# Mutations in a minibinder against a Bacteroidota immunity protein

The target was a contact-dependent growth inhibition system immunity protein from Bacteroidota.

Target sequence: MRLEPNWKFKNLDNLEKTNWAEPPFGSKLVQTIHKLRKVPLNEFEVEDMRIMIGQNISLKFLIPLAIEQLQIDLFVDGDLFEGDLLQAVLEVDDSFWMD

Starting binder sequence: QELSEEKKEQLIQLFFLVLRFFLSQQRKRGEITEEEEEKMLDEIEEKFKEKGPESYKEIADEYLKDEEEKKLFFSIMDYIIDMVVEN

Folding the sequences together gives this model.
Amino acid sequence: MRLEPNWKFKNLDNLEKTNWAEPPFGSKLVQTIHKLRKVPLNEFEVEDMRIMIGQNISLKFLIPLAIEQLQIDLFVDGDLFEGDLLQAVLEVDDSFWMD
Amino acid sequence: QELSEEKKEQLIQLFFLVLRFFLSQQRKRGEITEEEEEKMLDEIEEKFKEKGPESYKEIADEYLKDEEEKKLFFSIMDYIIDMVVEN
């Protein structure tokens, strides 16, 4: 794993050197995604991981984070169903896995 | 490095679940029926019991016929194994 030291104490905007502006309009999903950009990774819940991974956001950081959770419980669920985190991980864009 | 018994068991479950995911995608694409999928999963489970987790490459080669699909499967497994081994 080639992540910077203390990466889980930082949020995604910090880690990616971005500043996602809060959108003036947007669905609950869009609002949640933008809020999560500012949340330190060690405060992410399983549902937070599932949501962001499902949108193929920040996979460099969120897939390793999710795998740590899956090592504890392969069938861990967010809000949808038992094992929904694992399924989200497996459904990410093929390009993430293919180099 | 020699993996702990616990990690070996986790890898077996993971291999099965990832293969299961790929077969479910084949079913959704209409490449196999639900009945064929269930039979394949039963066969795969027995093969893991007999041969252990190291057999996942042989089993994947047997059940994933499309070359692109097989490359994706191995890329996913390589990534996850690296993560599990490195902790």

All structures and effects described here are model predictions, and none has been checked by experiment.

## Design 1: S75I

Binder S75, in helix 4, lay against target W97 and was replaced with isoleucine. The design was predicted to bind much worse than the starting binder, which served as the reference. It could not be placed reliably on the target. A rigid, β-branched hydrophobic side chain may fit poorly beside W97.

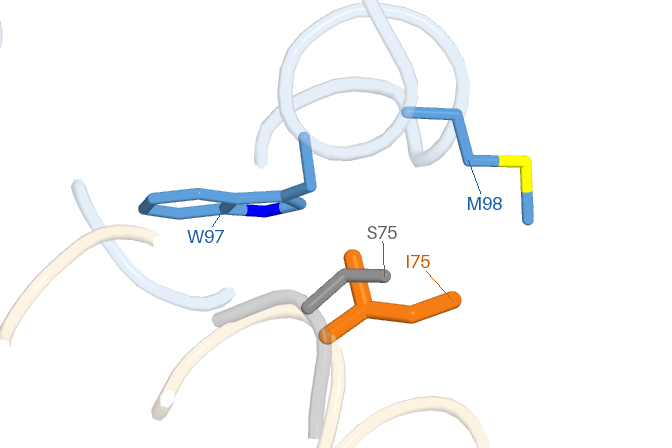
The S75I site with target W97 and M98, showing the old side chain in gray, the new one in orange and target residues in blue. These views use one predicted model apiece and draw its polar contacts as dashes; the text follows the consensus of the predictions, so the two can differ.

## Design 2: L72H and I76R

Two helix 4 residues changed together: L72, which touched target D94, W97 and M98, and I76, which touched W97. Predicted binding was far worse than for the reference.

H72 hydrogen-bonded to D94 and kept M98 but lost W97. R76 retained W97, formed a salt bridge with D94 and hydrogen-bonded to the backbone of target L90 and V92, while binder S75 gained M98. The polar bonds may not have repaid the loss of hydrophobic packing, although neither mutation was isolated.

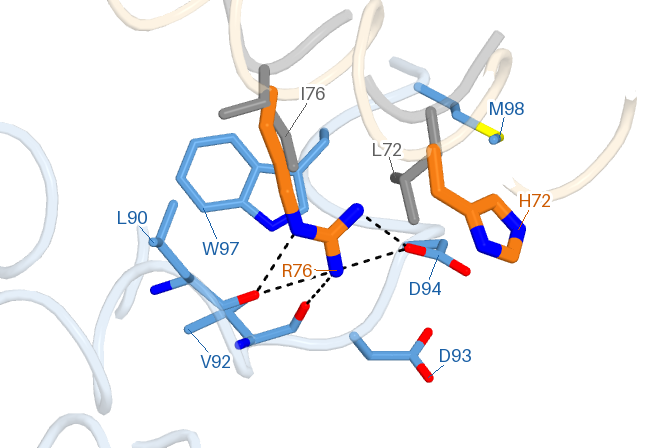
L72H and I76R with target L90, V92, D93, D94, W97 and M98.

## Design 3: N87S

The binder's last residue, N87, sat in a loop and had no lasting contact with the target. With serine there, the design was predicted to bind worse. S87 formed a hydrogen bond to target Q71, so the contacts did not explain the decline.

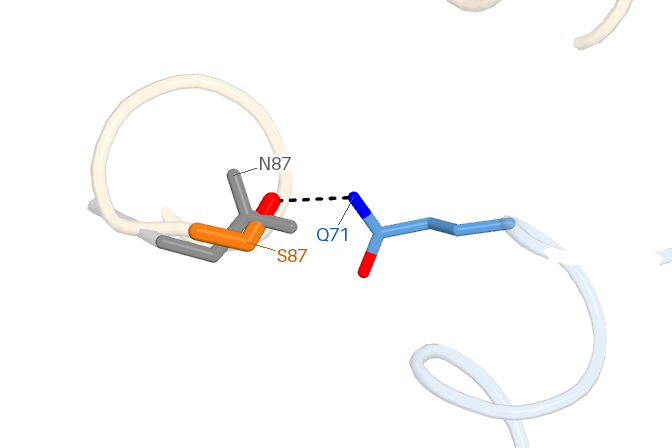
N87S with target Q71.

## Design 4: Y79W

Binder Y79, in helix 4, nestled among target I63, I67, F96 and W97. Substituting tryptophan made predicted binding much worse, and the model found no dependable arrangement of the complex. This hydrophobic pocket probably accommodates a single aromatic ring more readily than the wider indole.

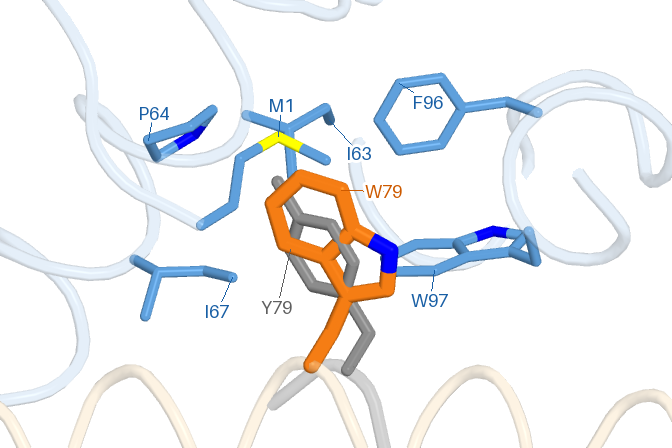
Y79W with target M1, I63, P64, I67, F96 and W97.

## Design 5: V18A

In helix 1 of the binder, V18 rested against target L90. The alanine variant was predicted to bind about as well as the reference, which was retained. A18 only grazed L90, suggesting that this contact contributed little, perhaps because binder F21 also covered that leucine.

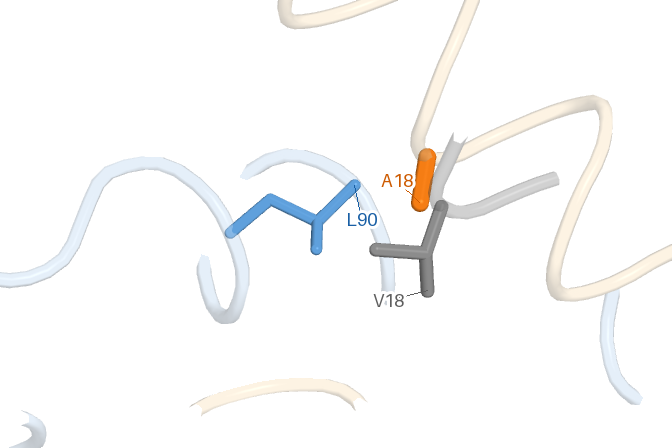
V18A with target L90.

## Design 6: L72I and I76A

This design replaced binder L72, next to target D94, W97 and M98, with isoleucine, and binder I76, next to W97, with alanine. It was predicted to bind far worse, and its position on the target was uncertain. Reshaping one side chain while shortening the other may have undone the fit around W97, but this design could not separate the effects.

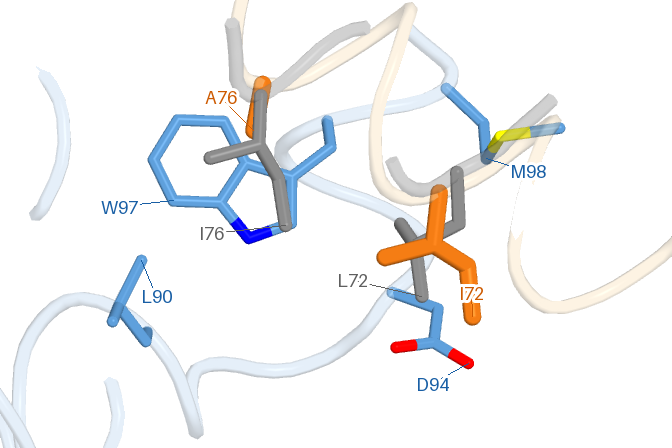
L72I and I76A with target L90, D94, W97 and M98.

## Design 7: L72V

Here binder L72 alone was changed, putting valine in place of the leucine that met target D94, W97 and M98. Much worse binding was predicted, again without a reliable complex. Valine is shorter, branches closer to the backbone and is less favorable in helices. Together with the histidine and isoleucine designs, this suggested that the site needed leucine's shape as well as its hydrophobicity.

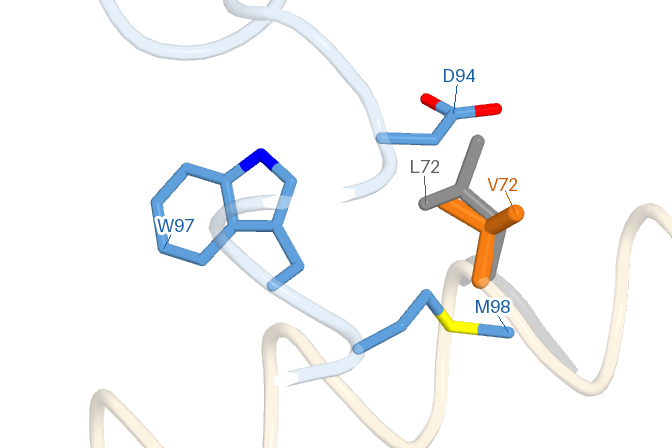
L72V with target D94, W97 and M98.

## Design 8: S75L

Leucine replaced binder S75 alongside target W97. The design was predicted to bind far worse than the reference and had no well-defined binding mode. Because leucine suits helices and lacks a β-branch, the feature it shared with isoleucine, a bulky and wholly nonpolar side chain, was the likelier problem.

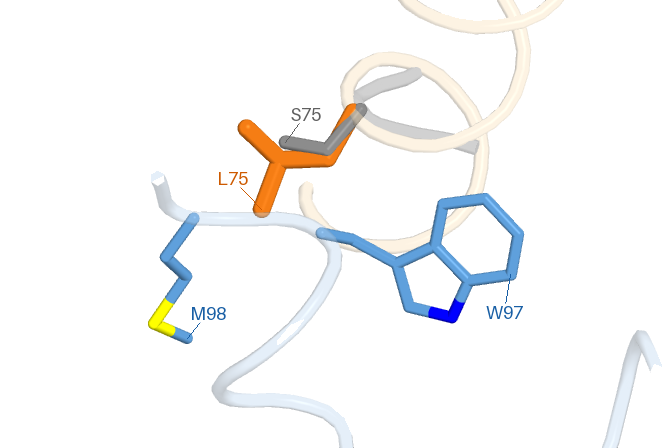
S75L with target W97 and M98.

## Design 9: S75A and E86L

Both mutations lay in binder helix 4, where S75 touched target W97 and E86 just brushed target M1. The pair was predicted to bind worse.

A75 contacted W97 and M98, whereas L86 made no persistent contact. Elsewhere, binder L14, I76 and I80 gained target Q71, L90 and I67, respectively. Binder Q10 lost its hydrogen bond to the Q71 backbone, L17 lost target F75, and V18 lost L90. The binder appeared to have shifted at the expense of helix 1, an effect that could not be assigned to either mutation.

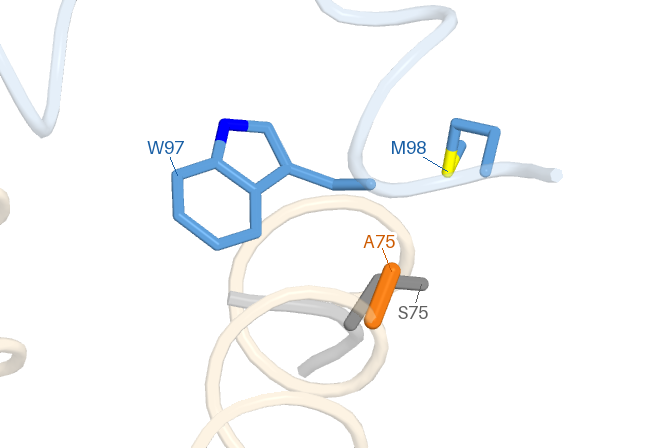
S75A with target W97 and M98.

## Design 10: I76W

Binder I76, which leaned on target W97, became tryptophan. Predicted binding was much worse, and no trustworthy complex emerged. The space beside W97 was probably too tight for a second indole ring.

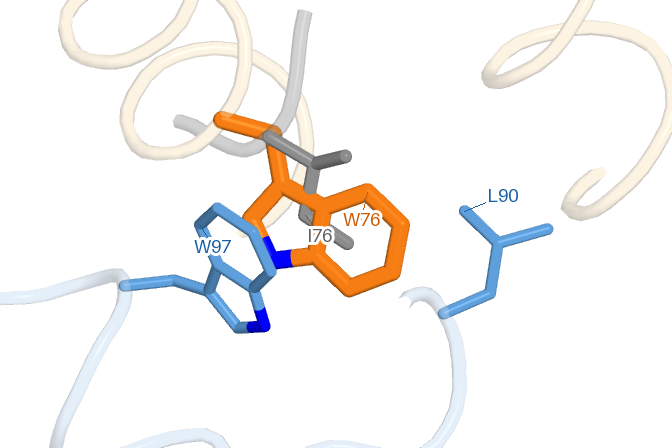
I76W with target L90 and W97.

## Design 11: E68Y

Binder E68, in helix 4, had no regular partner on the target. With tyrosine in its place, the design was predicted to bind better and became the reference.

Y68 hydrogen-bonded to target D94 and lay against D94 and M98, and binder F21 gained target Q87. Tyrosine plausibly suited this mixed surface by offering a hydroxyl to the aspartate and a ring to the methionine. Removing a negative charge near D94 may also have helped.

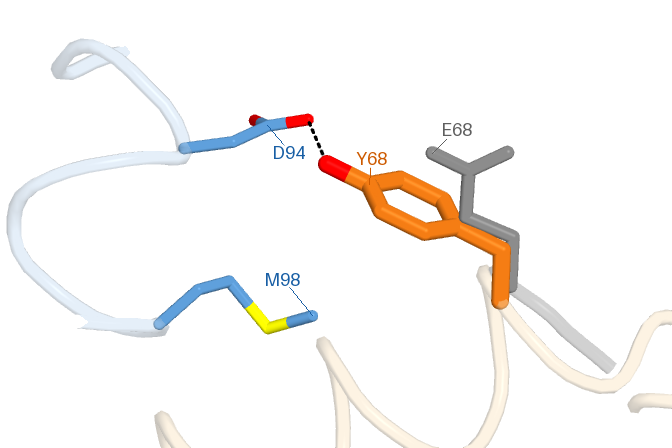
E68Y with target D94 and M98.

## Design 12: Y68N

The newly introduced Y68, which engaged target D94 and M98, was changed to asparagine. This design was predicted to bind far worse than the new reference. N68 made no sustained contact, binder F21 lost target Q87, and binder I76 gained target L90. Asparagine is also uncharged, so tyrosine's advantage probably came from its reach and ring rather than from charge removal alone.

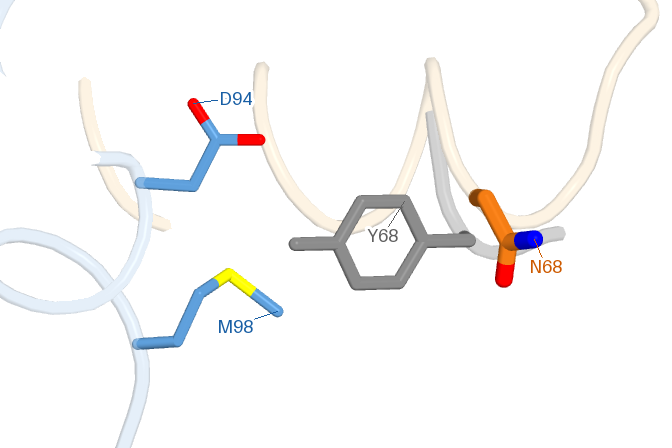
Y68N with target D94 and M98.

## Design 13: I76A

Binder I76, adjacent to target W97, was shortened to alanine, this time with L72 intact and Y68 present. Worse binding was predicted. A76 still touched W97, binder I80 gained that residue too, and the backbone of binder V84 hydrogen-bonded to target Q71, but F21 lost target Q87. Alanine probably underfilled a space that tryptophan had overfilled.

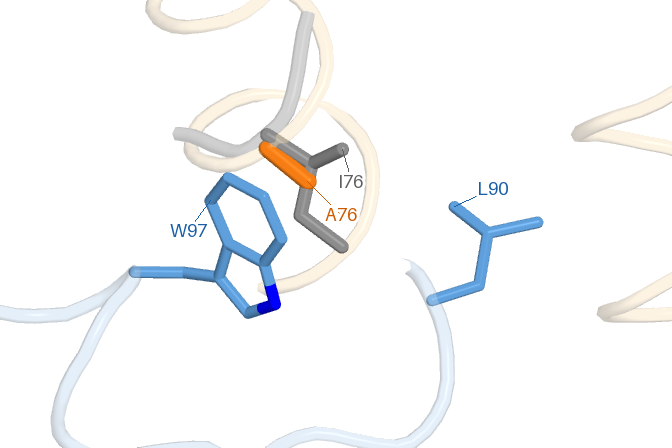
I76A with target L90 and W97.

## Design 14: V18W

Tryptophan was substituted for binder V18, the helix 1 neighbor of target L90. Relative to the reference, the design was predicted to bind worse.

W18 reached target V89, L90 and W97. However, binder Q10 lost its hydrogen bond to the target Q71 backbone, L17 lost target F75, and F21 lost target Q87. Since alanine had been tolerated, excess bulk displacing helix 1 was the likely cause.

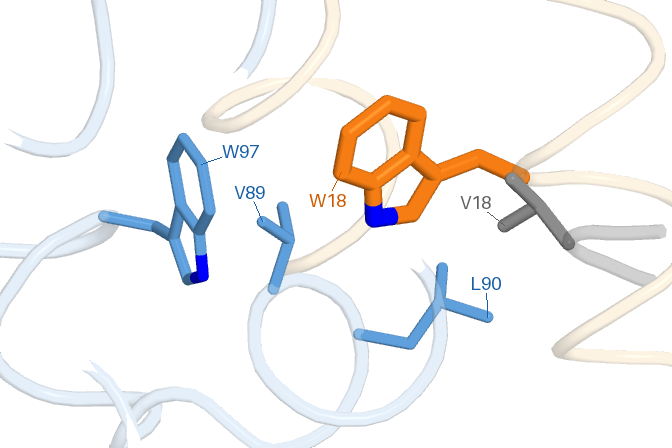
V18W with target V89, L90 and W97.

## Design 15: Q10I and F73Y

Binder Q10, in helix 1, hydrogen-bonded to the backbone of target Q71, while binder F73, in helix 4, had no consistent target contact. The design carrying both mutations was predicted to bind better and was adopted as the reference.

I10 traded the hydrogen bond for side-chain packing against Q71, and Y73 remained out of contact. Nonpolar packing may suit this edge of the site, but Y73 could have acted through the binder's own fold, so neither mutation could be credited alone.

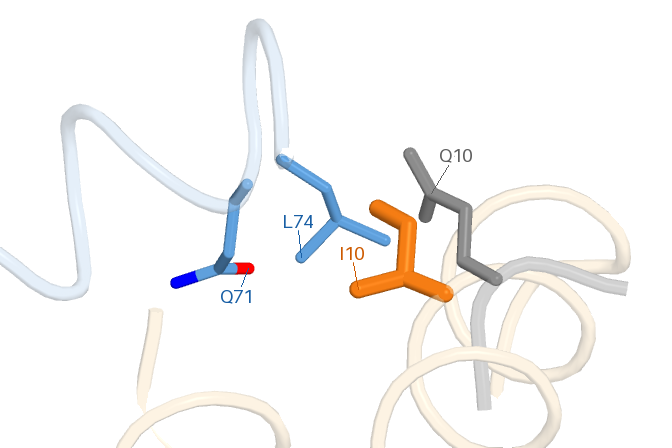
Q10I with target Q71 and L74.

## Design 16: S75N

Binder S75, still beside target W97, was mutated to asparagine. Predicted binding was essentially unchanged, and the reference was kept. N75 maintained the W97 contact and added a hydrogen bond to its backbone, with no evident net benefit. Asparagine resembles leucine in shape, which suggested that polarity mattered more than size here.

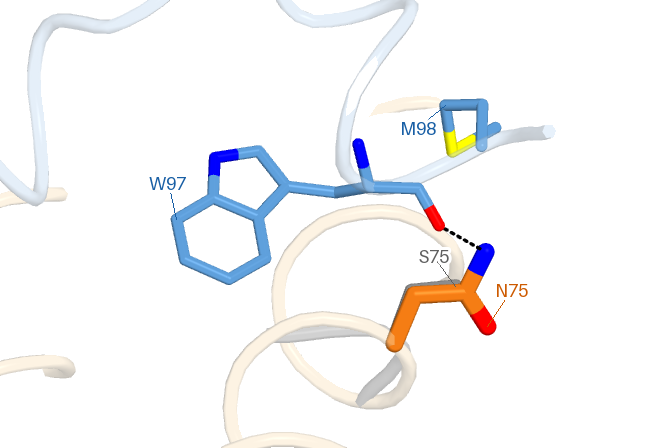
S75N with target W97 and M98.

## Design 17: F21Y

In binder helix 1, F21 spanned target Q87, L90 and E91. The tyrosine variant was predicted to bind about equally well and was not carried forward. Y21 kept L90 and E91 but no longer contacted Q87. The shared ring probably did the useful work, as the hydroxyl formed no hydrogen bond with the target.

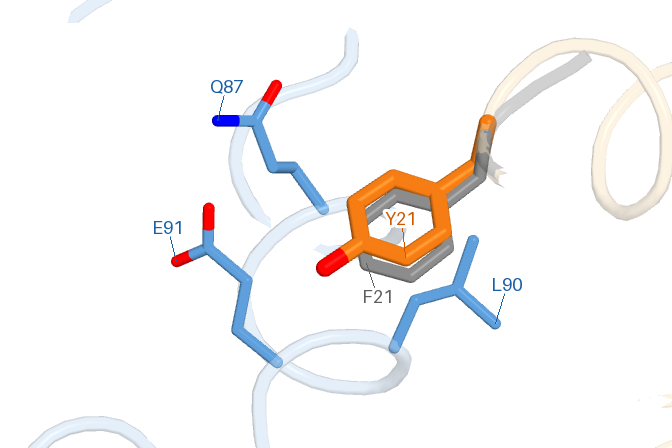
F21Y with target Q87, L90 and E91.

## Design 18: S75K

Lysine was placed at binder position 75, where serine bordered target W97. No clear change in binding was predicted, so the reference stood. K75 lay along both W97 and M98. Its flexible chain could probably follow that surface while leaving the charged tip in solvent, an option that isoleucine and leucine lacked.

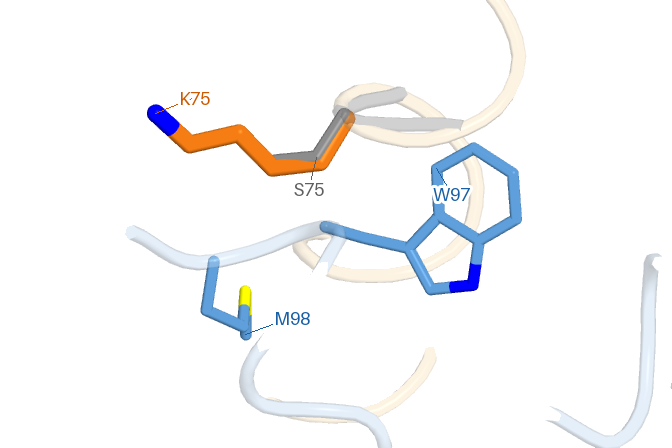
S75K with target W97 and M98.

## The final design

Design 15 was the best overall, carrying Q10I, E68Y and F73Y. It was predicted to bind far better than the starting binder, and its interface was modelled with confidence.

Final binder sequence: QELSEEKKEILIQLFFLVLRFFLSQQRKRGEITEEEEEKMLDEIEEKFKEKGPESYKEIADEYLKDEYEKKLYFSIMDYIIDMVVEN

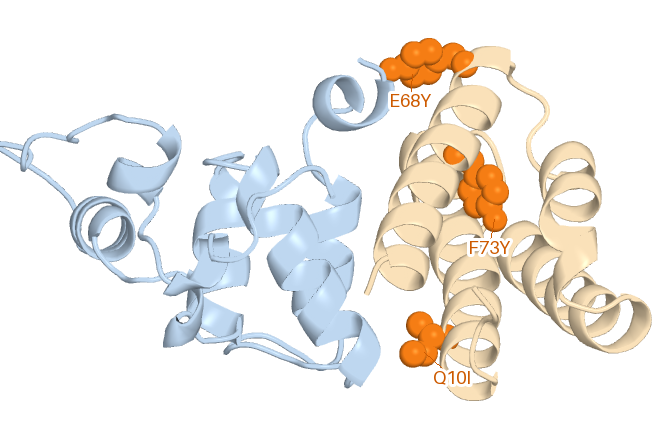
The whole final complex, with the target in pale blue, the binder in pale orange and side chains that differ from the start as orange spheres.

## What the predictions favor for this target

The predictions favored a close hydrophobic fit between binder helix 4 and the surface around target W97. The preferred residues were leucine at binder position 72, a medium-sized aliphatic residue such as isoleucine at 76, and tyrosine at 79 in the pocket formed by target I63, I67, F96 and W97. Tyrosine at 68 extended this patch to target D94 and M98. Position 75 accepted polar residues, namely serine, asparagine or lysine. Binder K71, M83 and V84 also touched the target but were not varied.

Helix 1 covered the adjoining surface. The predictions allowed a small side chain at binder position 18 and phenylalanine or tyrosine at 21, both facing target L90. Isoleucine at 10, against target Q71, was supported only in combination with Y73. Binder Q13, L14 and L17 contacted target L74, with L17 also reaching F75 and L86, although their preferences were not tested.

The predictions disfavored tryptophan at binder positions 18, 76 and 79, bulky aliphatic residues at 75, valine at 72, alanine at 76, asparagine at 68 and serine at 87. Added hydrogen bonds or a salt bridge did not by themselves ensure better predicted binding. Both improvements left the residues around target W97 intact and added contacts at the margins of the interface.